# Side-chain replacements in a minibinder against a bacterial PPC domain-containing protein

The binder covers a surface built mainly from β-strands, bordered by a helix and short loops, where aromatic and aliphatic side chains lie among polar and charged ones. This surface belongs to a bacterial PPC domain-containing protein, and the 64-residue minibinder meets it chiefly through its first two helices and the loop between them. All structures and binding effects described here are computed, and none has been measured.

Target sequence: MHLLLRKILFAVFISLTINAQGQQSNDSQKCRFTKTVYGYLMVLREGDNVLAEIENLAKEQQIPSANFTGIGFAQEATFGFYDFNQKKFHPKTFNKVEMGSLTGSIAWSEGKPSLHIHGVAADDKFDAYGGHILALKVGTGSMEIYITVNQEKLERKIEQLLNANVLQLNCLKTKI

Starting binder: QRRRRLTREELEDLARSLKNSMSNFAFDAEDAADIAAAFGKDRGFSPEELAIFRAALVRFARES

Modelled complex:
């Protein structure tokens, strides 16, 4: 009886340990961020949509405003340039590049996260391409994004003279 | 290897991300149609993919 009870407790313990370890492994594979002293560290995995993941984090965590930097691998990186002379938008996609620089900010516009992101990508010949980022998909490996959160909610609003959606500082809104 | 066709959900998610990536630019639904065409050409979208993507981007531009 005593020996049988110990065998049953051991089997139950092993089963619970296996279940807990398996669940932790699945949760680890789905985990994309952790909280830091001043914000978040994101580690994104192959196939992830970087802009969507940052947007989703901002919504879920109700980030009032932030800046971020990043580094990692992209299977697709699309930059954009607006040619004022031709009044044409020029997107360009590069495949299988390394992001040597990713810099951006998180604010709000019309109740939704508003991202502004630039970066520099390098290809397998070490040629570098840079500018405004329109789309970014994580490649083989990972992408690391360090986010520093500010205390105040900041918004972007269209400024008529600039025809641009400009980041607003609260001191300007208080005085004007 | 042939480029994999994107699903409707993937195209709409990409359009949402693109609209958000351009949130520091002022652009309207007419701009969205031109941007979607340029983006789709660069990415090699099929006519069906482009139609879905353009409609989504125009919709998101109108919602802002």
């Amino acid at each position: 009886m005593h020996l049988l009870l110990r065998k049953i407790l051991f089997a139950v313990f092993i089963s619970l340990t296996i279940n807990a370890q398996g669940q932790q492994s699945n949760d680890s594979q789905k985990c994309r961020f952790t909280k830091t002293v001043y914000g978040y560290l994101m580690v994104l995995r192959e196939g992830d949509n970087v802009l969507a993941e940052i947007e989703n984090l901002a919504k879920e965590q109700q980030i009032p405003s932030a800046n971020f930097t990043g580094i990692g691998f992209a299977q697709e990186a699309t930059f954009g340039f607006y040619d004022f002379n031709q009044k044409k938008f020029h997107p360009k996609t590069f495949n299988k590049v390394e992001m040597g620089s990713l810099t951006g900010s998180i604010a709000w516009s019309e109740g939704k996260p508003s991202l502004h992101i630039h970066g520099v990508a390098a290809d397998d010949k070490f040629d570098a391409y840079g500018g405004h980022i329109l789309a970014l998909k994580v490649g083989t490996g990972s992408m690391e994004i360090y986010i520093t959160v500010n205390q105040e909610k900041l918004e972007r609003k269209i400024e008529q003279l600039l025809n641009a959606n400009v980041l607003q500082l609260n001191c300007l809104k208080t005085k004007i | 290897q042939r480029r994999r066709r994107l699903t409707r959900e993937e195209l709409e998610d990409l359009a949402r991300s693109l609209k958000n990536s351009m949130s520091n630019f002022a652009f309207d639904a007419e701009d969205a149609a031109d941007i979607a065409a340029a983006f789709g050409k660069d990415r090699g979208f099929s006519p069906e993919e482009l139609a879905i993507f353009r409609a989504a981007l125009v919709r998101f531009a109108r919602e802002s």

Each trial makes one or more replacements in the binder and is compared with the parent sequence, meaning the best design up to that point.

## Trial 1: Ala38 to Asn

On the matter of Ala38 to Asn, predicted binding is essentially unaffected. Alanine at this helix 2 position rests against target Pro91, and asparagine does the same. The added amide finds no hydrogen-bonding partner on the target, so it appears to offer nothing beyond the methyl group. Ala38 stays.

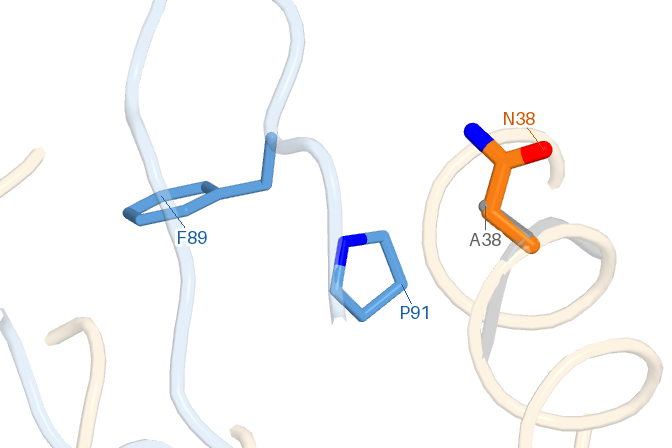
Ala38 to Asn beside target Phe89 and Pro91, with the old side chain gray, the new one orange and target residues blue. Dashes in these pictures mark polar contacts in a single prediction; some don't hold up in repeat predictions, and the text doesn't count them.

## Trial 2: Leu14 to Met

The Leu14 to Met variant is predicted to match the parent sequence. Leu14, in helix 1, only grazes target Ala135, and methionine makes no consistent contact with the target. A position this marginal plausibly accepts either hydrophobic side chain. Leucine is retained.

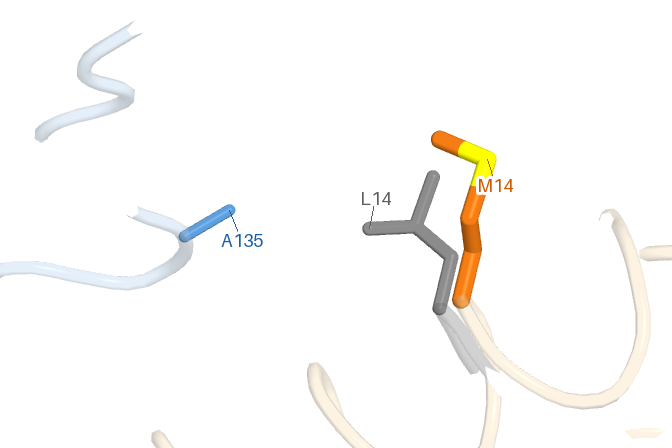
Leu14 to Met near target Ala135.

## Trial 3: Ile35 to Leu

Under the Ile35 to Leu variant, interaction with the target is predicted to be strongly favoured. Isoleucine in helix 2 packs against target Phe89, whereas leucine only brushes Phe89 and Leu134. Elsewhere, binder Arg43 gains a hydrogen bond to target Thr78, and binder Met22 loses contact with target Leu134.

These contacts do not explain so large a gain. Leucine generally suits helices better than the β-branched isoleucine, so the benefit may lie in the binder's own structure. Leu35 enters the parent sequence.

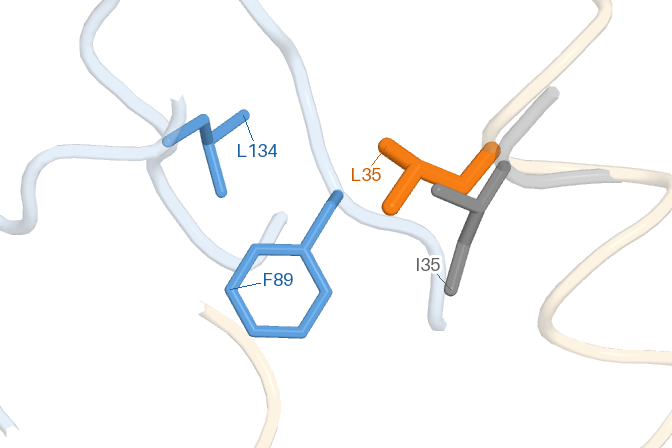
Ile35 to Leu near target Phe89 and Leu134.

## Trial 4: Asn20 to Ile

For Asn20 to Ile, predicted binding improves greatly. The asparagine, in helix 1, lies against target Leu115 and forms hydrogen bonds with its backbone and with target Glu55. Isoleucine gives up those bonds but packs against Leu51, Ala52 and Glu55 of the target helix as well as Leu115. Binder Asp13 also engages target Asn49, while binder Ser17 loses its bond to that residue.

The site is largely aliphatic, and covering it with a nonpolar side chain probably outweighs the lost hydrogen bonds. Ile20 is carried forward.

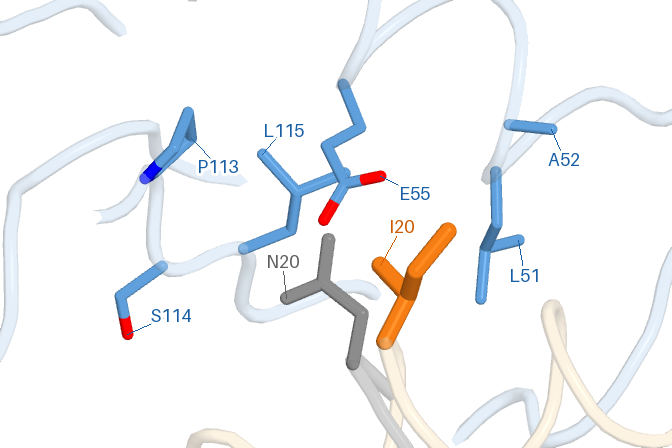
Asn20 to Ile among target Leu51, Ala52, Glu55 and Leu115.

## Trial 5: Arg16 to Tyr and Phe39 to Ile

Together, Arg16 to Tyr and Phe39 to Ile are predicted to outperform the parent sequence. In helix 1, Arg16 contacts target Ala52, forms a salt bridge with Glu55 and donates a hydrogen bond to Asn56. Tyrosine lies against Ala52 and Glu55 and hydrogen-bonds to the latter. In helix 2, position 39 exchanges contact with target Thr78 for contact with Pro91.

The tyrosine ring may extend the nonpolar cover over the target helix, and isoleucine may sit well against the proline, but the gain cannot be assigned to either. Both are kept.

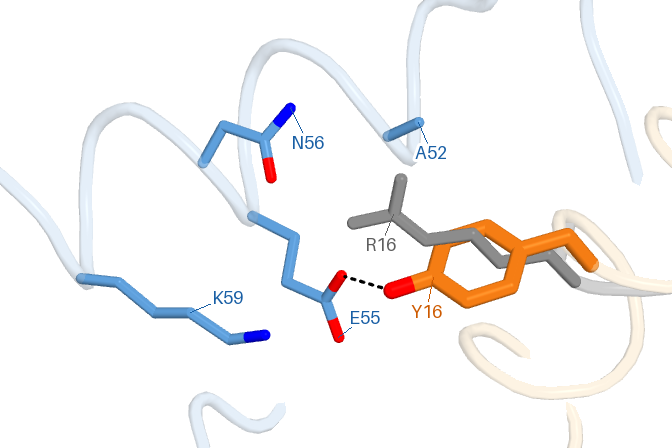
Arg16 to Tyr beside target Ala52, Glu55, Asn56 and Lys59.

## Trial 6: Leu18 to Val

With Leu18 to Val, the modelled interaction is about as favourable as before. Both side chains pack against target Leu134 from helix 1, and the valine variant adds a main-chain hydrogen bond to that residue. The shorter hydrophobic group seems sufficient here, without offering an advantage. Leu18 remains.

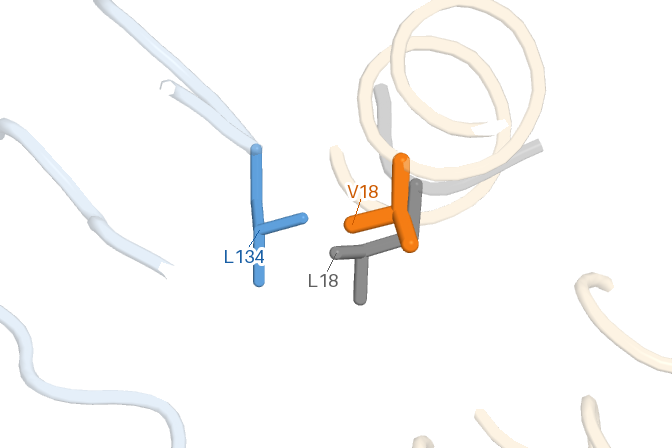
Leu18 to Val against target Leu134.

## Trial 7: Ala26 to Asp

In the case of Ala26 to Asp, computed binding changes little. Ala26, in the loop after helix 1, makes a backbone-to-backbone hydrogen bond with target Asn163. Aspartate packs against Asn163 instead, and its charge finds no partner on the target. The exchange appears roughly even, and alanine is kept.

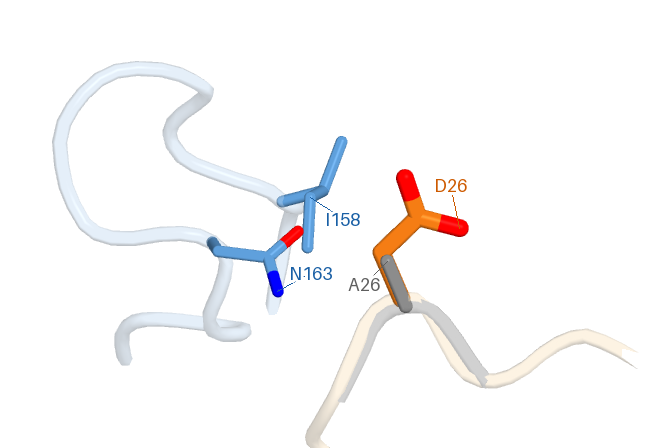
Ala26 to Asp near target Ile158 and Asn163.

## Trial 8: Asp34 to Glu

The Asp34 to Glu replacement is expected to perform on a par with the parent sequence. Either acid forms a salt bridge from helix 2 to target Lys88, and the longer glutamate also lies along the lysine. A flexible lysine can presumably reach a carboxylate at either distance. Asp34 stays.

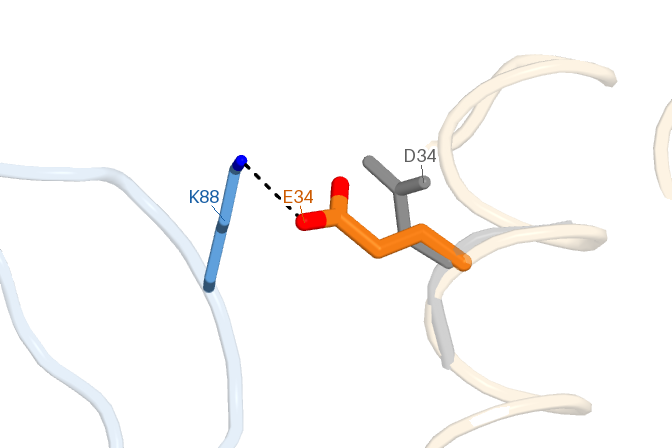
Asp34 to Glu opposite target Lys88.

## Trial 9: Leu35 to Met

Under the Leu35 to Met variant, predicted interaction with the target is unaffected. Leucine in this parent sequence lightly touches target Phe89 and Pro91, while methionine packs more fully against Phe89 and Leu134.

Closer contact brings no gain, consistent with the earlier inference that this position acts through the binder's helix. Methionine, like leucine, lacks a β-branch and forms helices readily. Leu35 is retained.

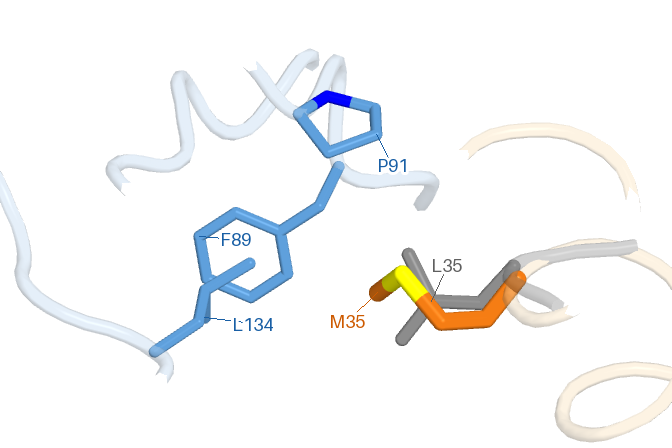
Leu35 to Met near target Phe89, Pro91 and Leu134.

## Trial 10: Leu18 to Lys and Phe25 to His

With Leu18 to Lys and Phe25 to His combined, predicted binding suffers severely. Lysine keeps the leucine's contact with target Leu134 and reaches Thr78 and Ala135, but it forms no salt bridge. In the binder loop, Phe25 sits among target Tyr82, Phe89, His132 and Ala164. Histidine keeps most of these neighbours, trades His132 for Phe84 and bonds to the backbone of Asn163.

Both replacements put polar groups into largely nonpolar surroundings, where shedding water is likely to be costly. Either or both could be responsible, and neither is adopted.

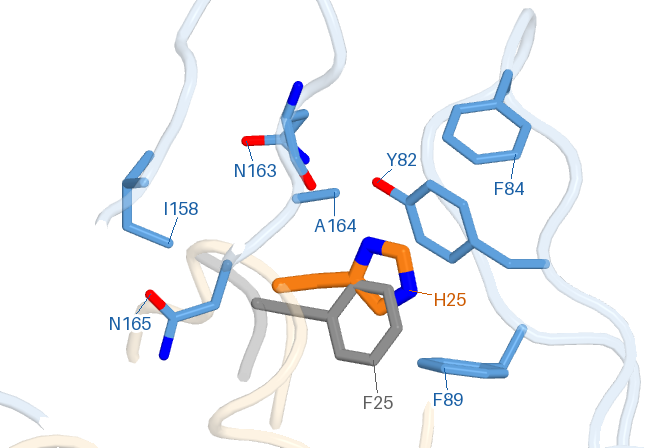
Phe25 to His near target Tyr82, Phe84, Phe89, Asn163 and Ala164.

## Trial 11: Ile39 to Val

The Ile39 to Val variant is predicted to be level with the parent sequence. Valine preserves the helix 2 contact with target Pro91, suggesting that the extra carbon of isoleucine contributes little. Hydrogen bonds from binder Ser17 and Ser21 rearrange without apparent consequence. Ile39 stays.

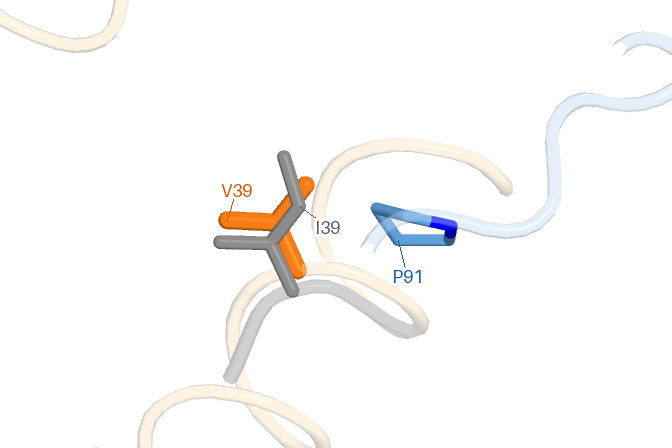
Ile39 to Val against target Pro91.

## Trial 12: Ile20 to Asn

When Ile20 reverts to Asn, interaction with the target is predicted to be disfavoured. Asparagine still touches target Leu115 and regains the bond to its backbone, but the packing against Leu51, Ala52 and Glu55 disappears. Binder Met22 and Phe25 also lose contact with target Phe89 and His132, respectively.

The result agrees with trial 4 and supports a preference for a hydrophobic side chain here. Ile20 remains in the parent sequence.

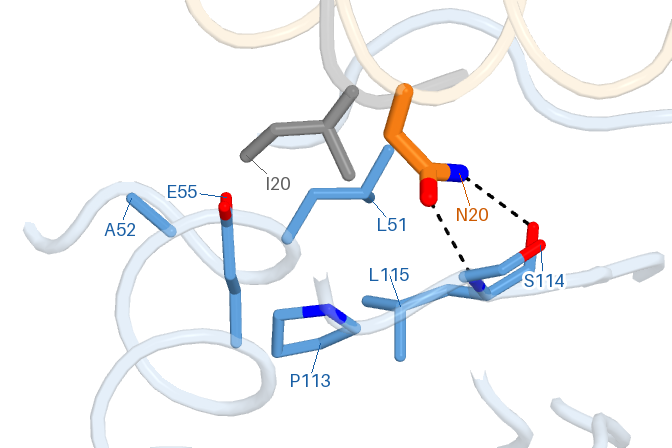
Ile20 to Asn among target Leu51, Ala52, Glu55 and Leu115.

## Trial 13: Ser17 to Ile

As for Ser17 to Ile, modelled binding weakens. The serine, in helix 1, hydrogen-bonds to target Asn49 and touches Ala135. Isoleucine packs against Asn49, Leu51, Ala52 and Ala135, but it cannot make the side-chain hydrogen bond. Binder Asp13 also loses its hold on Asn49.

The bulkier group probably disturbs the polar contacts around this target loop, so the chemistry that suits position 20 does not transfer one helical turn away. Serine is kept.

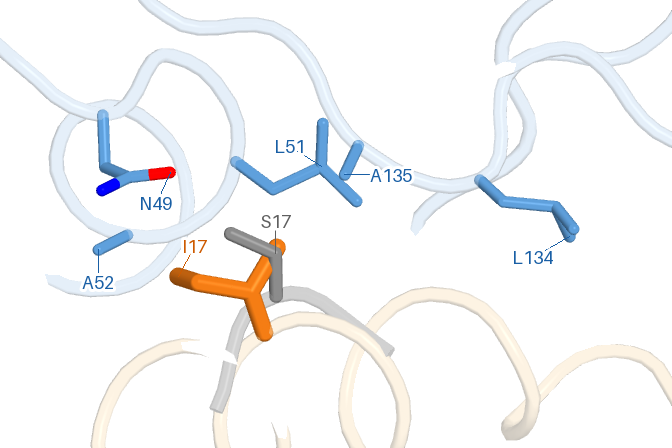
Ser17 to Ile near target Asn49, Leu51, Ala52 and Ala135.

## Trial 14: Ser21 to Gly

The Ser21 to Gly variant is computed to bind about as well as the parent sequence. Ser21, in helix 1, rests on target Leu134 and bonds to its backbone, whereas glycine makes a main-chain hydrogen bond to target His132. Binder Ser17 and Met22 pick up contacts with Leu134, and binder Lys19 pairs with target Glu55, which may offset the missing hydroxyl. Ser21 is retained.

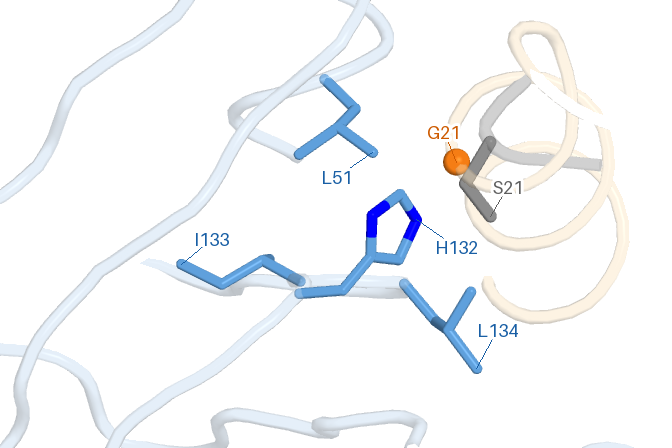
Ser21 to Gly near target His132, Ile133 and Leu134.

## Trial 15: Asp13 to Lys and Ala38 to Lys

Under the variant carrying Asp13 to Lys and Ala38 to Lys, the predicted interaction is less favourable. In helix 1, Lys13 keeps the main-chain bond to target Asn49 but loses the aspartate's side-chain bond and packing, and binder Ser17 also releases Asn49. In helix 2, Lys38 still contacts target Pro91 and adds a bond to the backbone of Phe89.

A looser hold on Asn49 would echo trial 13, although added positive charge near the target's lysines could also matter. The two effects cannot be separated, and both replacements are discarded.

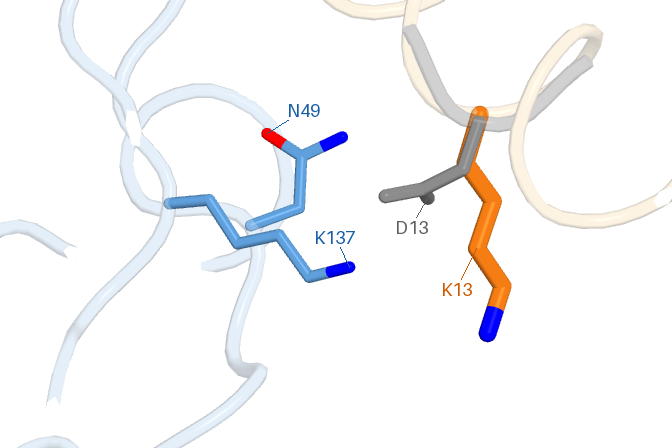
Asp13 to Lys near target Asn49 and Lys137.

## Trial 16: Phe25 to Ser and Arg43 to Val

For the pair Phe25 to Ser and Arg43 to Val, predicted binding falls sharply. Serine loses the phenyl ring's packing against target Tyr82, Phe89, His132 and Ala164, and only skims Ile158 and Asn165. Valine in helix 2 still touches target Thr93 but cannot form the arginine's salt bridge with Glu76.

Loss of the aromatic contacts, the charge pair or both could account for the decline. The parent sequence is unchanged.

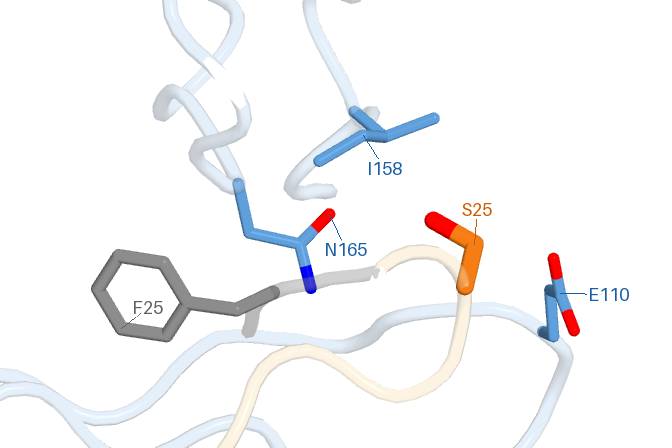
Phe25 to Ser near target Glu110, Ile158 and Asn165, with the old binder laid onto the new pose.

## The final design

The best design is the product of trial 5, combining Arg16 to Tyr, Asn20 to Ile, Ile35 to Leu and Phe39 to Ile. It is predicted to bind far better than the starting design, and its interface is modelled with confidence.

Final binder: QRRRRLTREELEDLAYSLKISMSNFAFDAEDAADLAAAIGKDRGFSPEELAIFRAALVRFARES

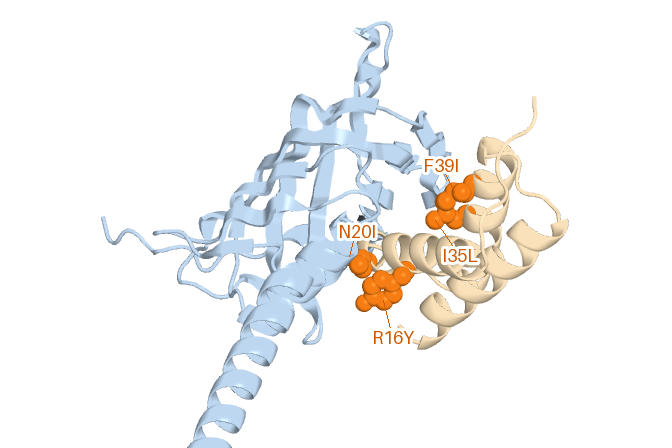
The final complex, with the target pale blue, the binder pale orange and side chains that differ from the start as orange spheres.

## What the predictions favour on this target

The clearest preference is for a hydrophobic side chain at binder position 20, where isoleucine covers target Leu51, Ala52 and Leu115. Position 35 favours leucine or methionine over isoleucine, possibly for the sake of the binder's helix. Tyr16 against the target helix and Ile39 against target Pro91 are favoured as a pair, and valine serves equally at position 39.

The models also support keeping Phe25 among the target's aromatic residues and leucine or valine at position 18 against target Leu134. Both variants that replace Phe25 with a more polar residue fare far worse, although each carries a second replacement.

Polar contacts complete the predicted interface. Binder Ser17 and Asp13 hold target Asn49, and binder residues 23, 24 and 26 make main-chain bonds to target Asn165 and Asn163. Binder Asp34, Asp42 and Arg43 pair with target Lys88, Lys92 and Glu76, respectively, and glutamate is equally acceptable at position 34. Positions 14, 21, 26 and 38 each tolerate the single replacement tried.

The predictions argue against asparagine at position 20, a bulky hydrophobic group at position 17, and the combinations Lys18 with His25, Lys13 with Lys38, and Ser25 with Val43. Overall, they favour nonpolar side chains on the target's nonpolar patches, with the hydrogen bonds and salt bridges around those patches left intact.